Researcher: The target is acyl carrier protein from Amycolatopsis.

Target sequence: MSLTVEKIHADVAELLGCDVAELKPETDLTDLGLDSMRIMGLVEQWRADGADTLEFADLAEQPNLGHWTKILTGNAA

Starting minibinder: SAKERRKLRRVIIFAKDLIDAISLLIVALKNALESGEGDAEETKALIAYYRRQKPRQKRIYNKYKRLLAA

Folding the sequences together gives this model.
Amino acid sequence: MSLTVEKIHADVAELLGCDVAELKPETDLTDLGLDSMRIMGLVEQWRADGADTLEFADLAEQPNLGHWTKILTGNAA
Amino acid sequence: SAKERRKLRRVIIFAKDLIDAISLLIVALKNALESGEGDAEETKALIAYYRRQKPRQKRIYNKYKRLLAA
Repeated sequence: MSLTVEKIHADVAELLGCDVAELKPETDLTDLGLDSMRIMGLVEQWRADGADTLEFADLAEQPNLGHWTKILTGNAA
Repeated sequence: SAKERRKLRRVIIFAKDLIDAISLLIVALKNALESGEGDAEETKALIAYYRRQKPRQKRIYNKYKRLLAA
């Protein structure tokens, strides 16, 4: 299964327990409860979904969907 | 640049928090194993997994500390 912008948004919304509509590209996800273990969980999940070169630091350096969707799909959210 | 330094600091902070969380999780898993909670083989596999992750995260932490200092 390939990662889409829509799947990435849904996975993050589910993880953080928030509405997808709250997730703007520039939103700092740490303000919504993102932490290190949750980032690790997403890395493991998205590697299993086909992003097999994804690293913890890739997500941690800029914890927002604009950055994450760009590195995972090539498309900015 | 200030933007790049913020990214490095974020990685360092997250890596440190992850290392600390892994340490606590291993203790909790060992306690669960000792008390007979859950599936013993799954618990042993998780302990082994997190023991392998800890030195990997320490290498990331040290790498980004060096990058920030440069």

Modeller: All structures and binding effects here are computed, not measured.

Researcher: What does Q57M, in the binder's second helix, do?

Modeller: Predicted binding is stronger. Glutamine only grazes target M40 and F56, whereas methionine settles against F56. A flexible, nonpolar side chain probably suits that aromatic ring better than a polar amide. Q57M is carried forward.

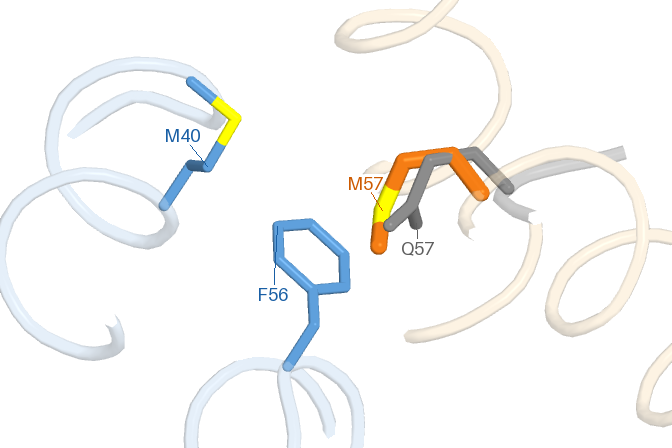
Binder Q57M beside target M40 and F56, with the old side chain gray, the new one orange and target residues blue. Only one of the repeated predictions is pictured each time, with dashes for its possible hydrogen bonds; the description keeps to bonds found in a majority of the models.

Researcher: And L18A, in the binder's first helix?

Modeller: Predicted binding is weaker, so leucine stays. It touches target S36, M37, M40 and F56, while the much smaller alanine reaches only F56. The binder also shifts, its R10 trading a backbone hydrogen bond with target E61 for a salt bridge with D31. The lost packing may go uncompensated in this variant.

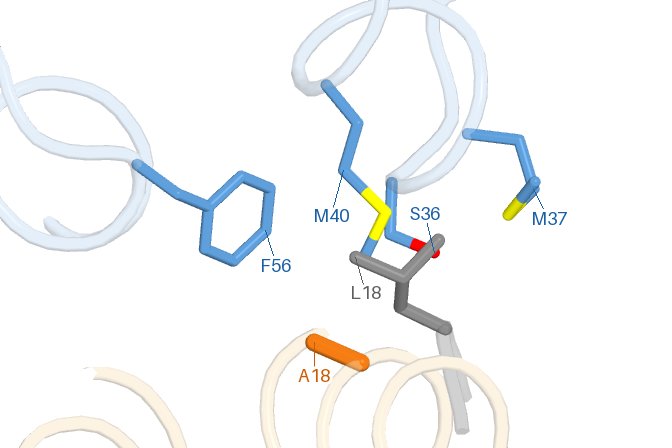
Binder L18A with target S36, M37, M40 and F56.

Researcher: What about L18I?

Modeller: By the model, it is far less likely to bind than the best design so far. Isoleucine meets the same four target residues, so the contacts don't explain so large a loss. Its branching near the backbone may fit this helical position poorly.

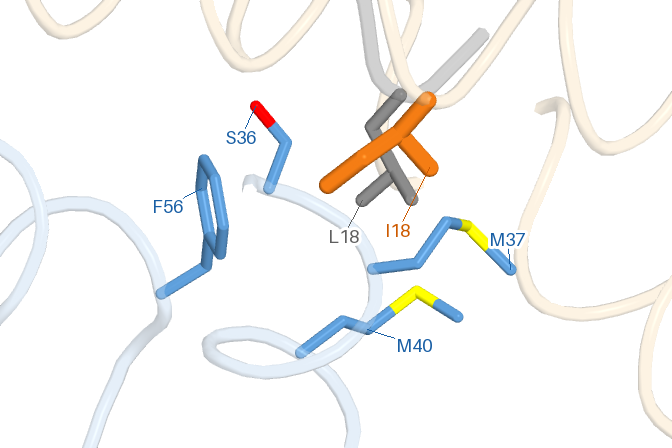
Binder L18I with target S36, M37, M40 and F56.

Researcher: How do A21P and Y50E, one in each binder helix, fare together?

Modeller: Predicted binding is much weaker. Proline keeps alanine's contact with target M37, but glutamate only brushes M40, where tyrosine lies against both methionines. Proline can also distort a helix, though this variant alone cannot apportion the loss.

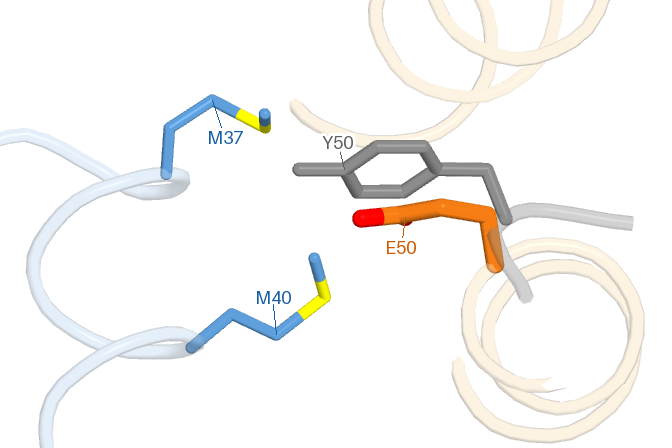
Binder Y50E with target M37 and M40.

Researcher: What about E37I, in the binder's loop?

Modeller: Predicted binding is about the same, and the change is not kept. Neither side chain makes lasting contact with the target, which may be why swapping charge for a nonpolar group matters little.

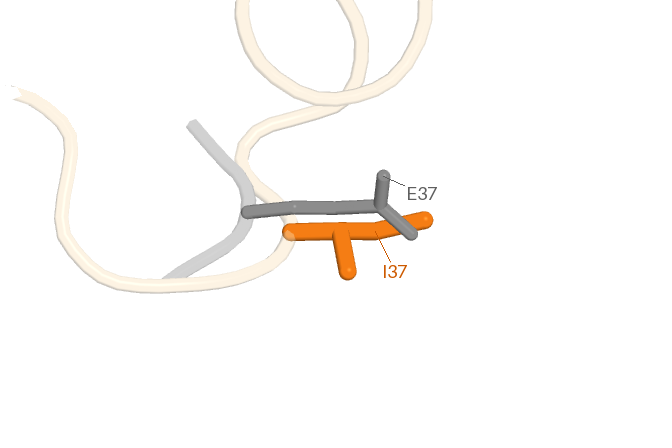
Binder E37I, with no target residue near enough to draw.

Researcher: And Y50M, in the second helix?

Modeller: The model finds it about as likely to bind, so tyrosine stays. Methionine gives up target M37 but still rests against M40, suggesting that nonpolar contact here doesn't require a ring.

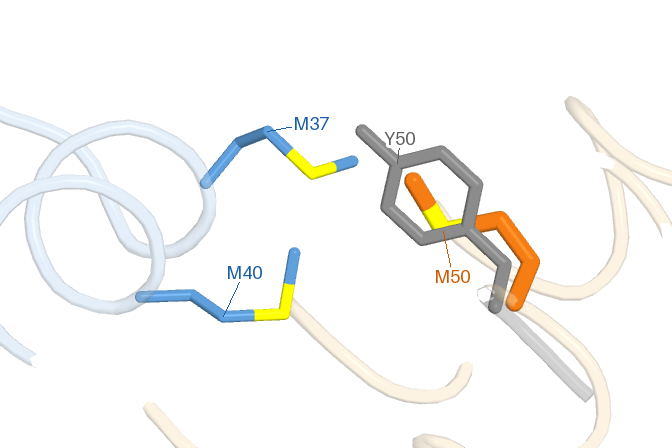
Binder Y50M with target M37 and M40.

Researcher: What does Y50E do alone?

Modeller: It weakens predicted binding. Tyrosine's contacts with target M37 and M40 disappear, and a charged carboxylate is probably a poor partner for those methionines. The loss is smaller than with A21P included, which suggests the proline adds harm of its own.

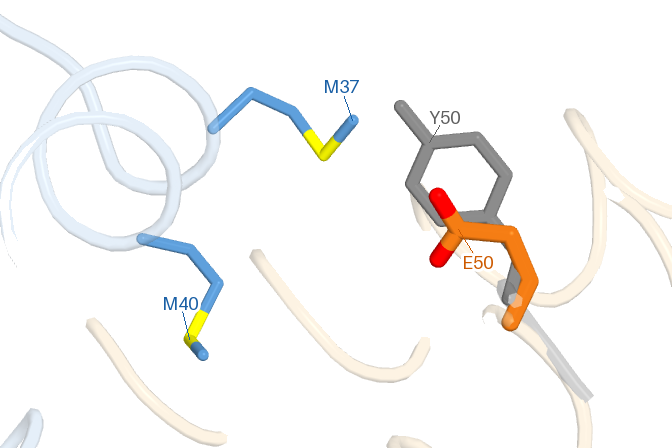
Binder Y50E beside target M37 and M40.

Researcher: How about L18E, in the first helix?

Modeller: That variant is less likely to bind, by the model. Glutamate gains hydrogen bonds to target S36 and the backbone of M37, but loses leucine's contact with F56. Those bonds may not repay the cost of partly burying a charge among nonpolar residues.

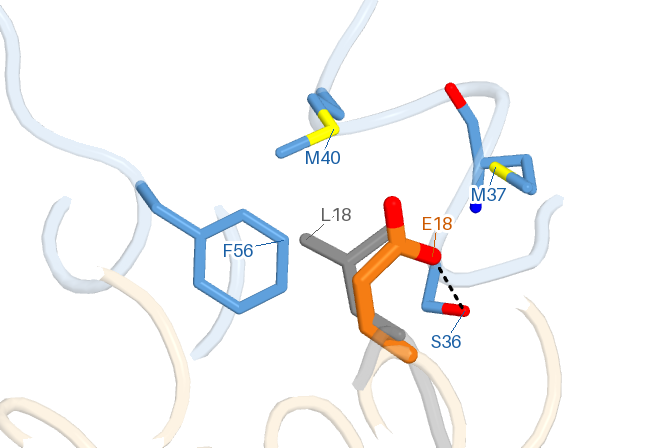
Binder L18E with target S36, M37, M40 and F56.

Researcher: And F14M, one turn earlier in that helix?

Modeller: Predicted binding holds roughly level, and phenylalanine stays. Its ring spans target T30, D35, S36, I39, F56 and A60. Methionine loses D35 and I39 but apparently covers enough of this patch.

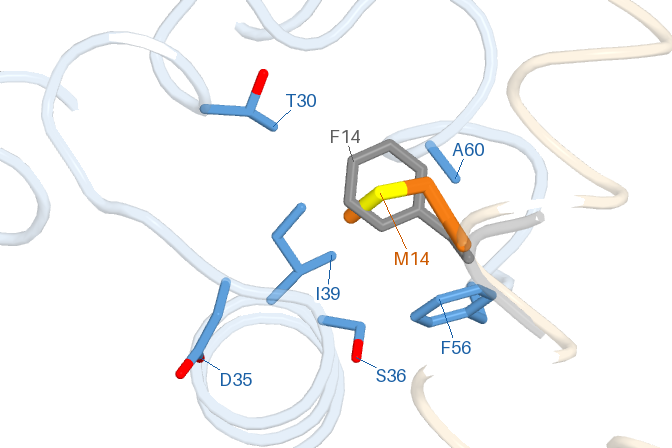
Binder F14M with target T30, D35, S36, I39, F56 and A60.

Researcher: What if F14M comes with Y64I, in the second helix?

Modeller: Predicted binding becomes far weaker, and neither change is kept. Methionine still covers most of phenylalanine's patch, but isoleucine loses tyrosine's contact with target A57. Binder Y50 and Q53 also come away from target M40. Since F14M alone is tolerated, Y64I appears responsible, by itself or through the combination.

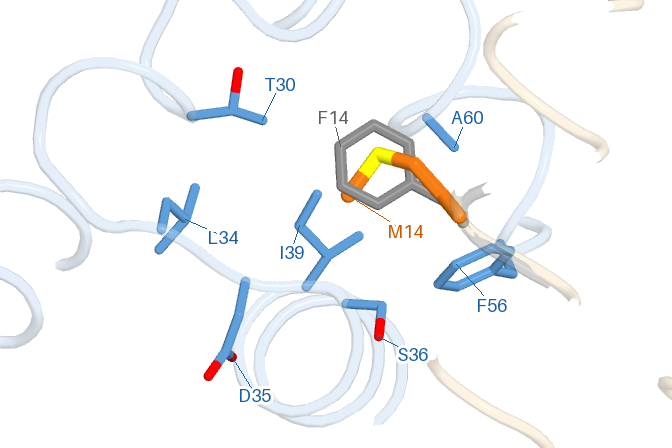
Binder F14M with target T30, L34, D35, S36, I39, F56 and A60.

Researcher: What does R10N do in the first helix?

Modeller: The model makes it more likely to bind, and it joins Q57M in the best design so far. Like arginine, asparagine lies against target E61 and hydrogen-bonds to its backbone, which requires no positive charge. Elsewhere, binder Y49 loses its packing against target E44. These contacts don't explain the gain.

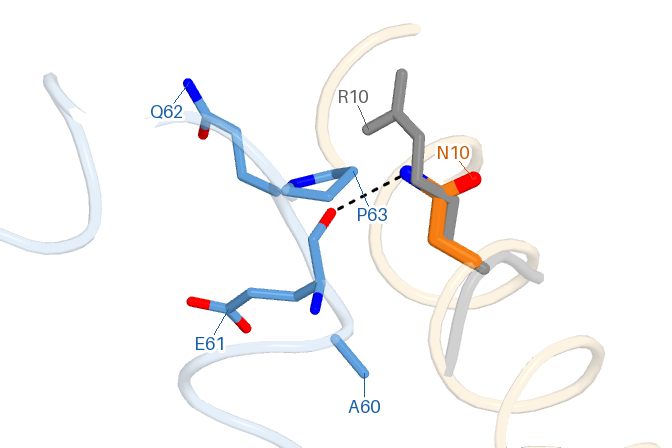
Binder R10N with target A60, E61, Q62 and P63.

Researcher: And V11Y, next door?

Modeller: Predicted binding is weaker. Valine nestles against target A57, A60 and E61, whereas tyrosine meets P63, with the binder in a different pose. The ring is probably too large for the space beside those alanines.

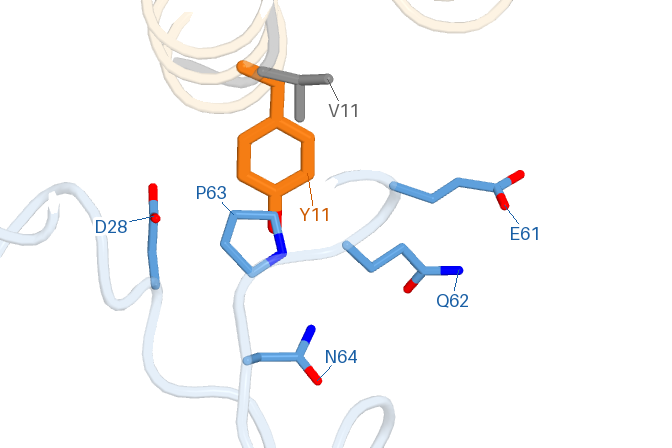
Binder V11Y, with the old binder laid onto the new pose, near target D28, E61, Q62, P63 and N64.

Researcher: How does F14I fare?

Modeller: There is little difference in predicted binding, so it is not adopted. Of phenylalanine's broad patch, isoleucine retains only target S36, F56 and A60, and the backbone hydrogen bond to S36 goes. Binder D17 gains a hydrogen bond to that serine, which may compensate.

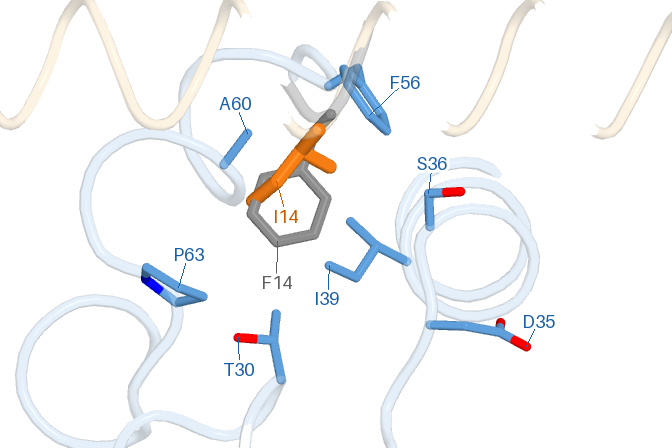
Binder F14I with target T30, D35, S36, I39, F56, A60 and P63.

Researcher: And F14W?

Modeller: By the model, binding is less likely. Tryptophan keeps most of phenylalanine's contacts and adds target L34, but loses P63 and the backbone hydrogen bond to S36. Binder D17 again bonds to that serine. With methionine and isoleucine tolerated, excess bulk is a plausible cause.

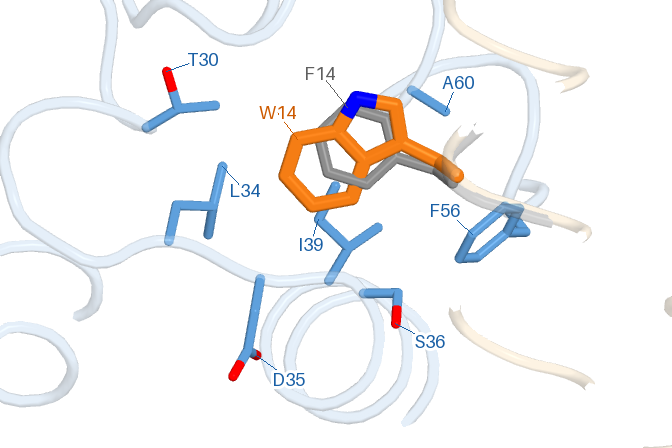
Binder F14W with target T30, L34, D35, S36, I39, F56 and A60.

Researcher: What about D17E, also in the first helix?

Modeller: Predicted binding is essentially unchanged, and aspartate stays. It only skims target S36, while the longer glutamate hydrogen-bonds to both the serine's side chain and its backbone. Competition from water and the cost of ordering a longer side chain may cancel the benefit.

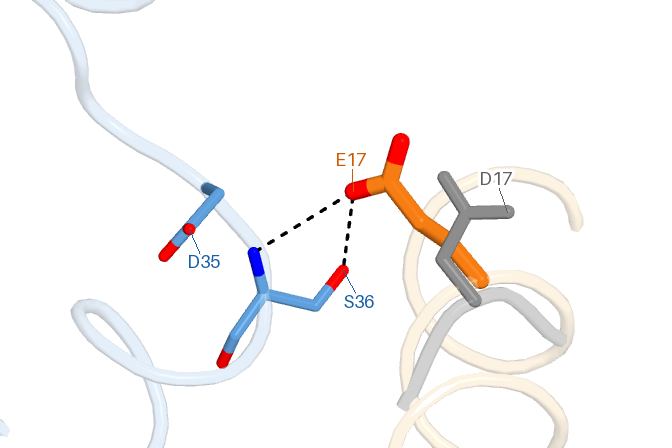
Binder D17E with target D35 and S36.

Researcher: What happens with L18A and A21S together, a turn apart in that helix?

Modeller: Predicted binding is stronger, and both changes are kept. Alanine gives up leucine's packing but makes a backbone hydrogen bond to target S36, while serine preserves position 21's contact with target M37. Binder D17 now bonds to target S36, and binder I22 reaches target M37. Less bulk at 18 may let these neighbours engage. However, L18A alone weakens predicted binding in the design lacking R10N, and A21S has no separate variant, so neither earns the credit alone.

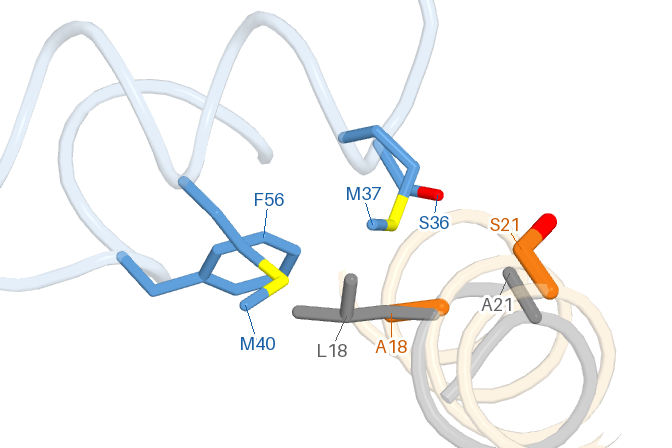
Binder L18A and A21S with target S36, M37, M40 and F56.

Researcher: And R51K with Y61R, in the binder's second helix?

Modeller: The pair leaves predicted binding about where it is and is not carried forward. Neither position touches the target consistently, before or after, which probably explains the indifference.

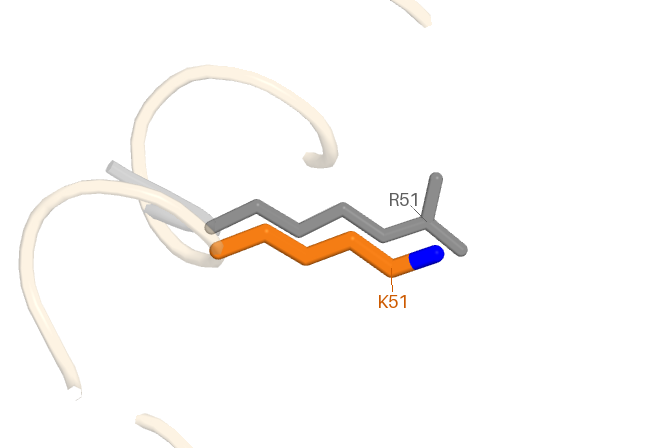
Binder R51K, with no target residue near enough to draw.

Researcher: Which design is best overall?

Modeller: The one carrying R10N, L18A, A21S and Q57M. Its predicted binding is far stronger than the starting design's, and the model is confident of its interface.

Final sequence: SAKERRKLRNVIIFAKDAIDSISLLIVALKNALESGEGDAEETKALIAYYRRQKPRMKRIYNKYKRLLAA

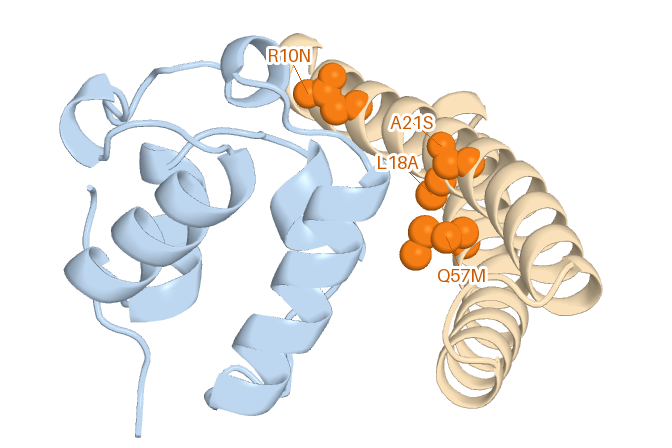
The final complex, with the target pale blue, the binder pale orange and side chains that differ from the start as orange spheres.

Researcher: What does this target want from a binder?

Modeller: The predictions favor nonpolar cover for target M37, M40, F56 and A60, edged with hydrogen bonds. On the binder's first helix, that means phenylalanine, methionine or isoleucine at 14, a compact valine at 11, and I22 against the target's methionines. Binder N10 bonds to the backbone of target E61, which binder K7 also touches, and aspartate or glutamate at 17 can bond to target S36. Alanine at 18 and serine at 21 are favored together, in a design containing N10.

On the second helix, the predictions favor methionine at 57 against target F56, tyrosine or methionine at 50 beside the target's methionines, and keeping Y64 against target A57. Binder Y49, Q53 and I60 meet target E44, M40 and F56 respectively, though no variant tests them.

The predictions argue against tyrosine at binder position 11, tryptophan at 14, isoleucine at 18, glutamate at 18 or 50, and probably proline at 21 and isoleucine at 64. The changes away from the interface make little predicted difference.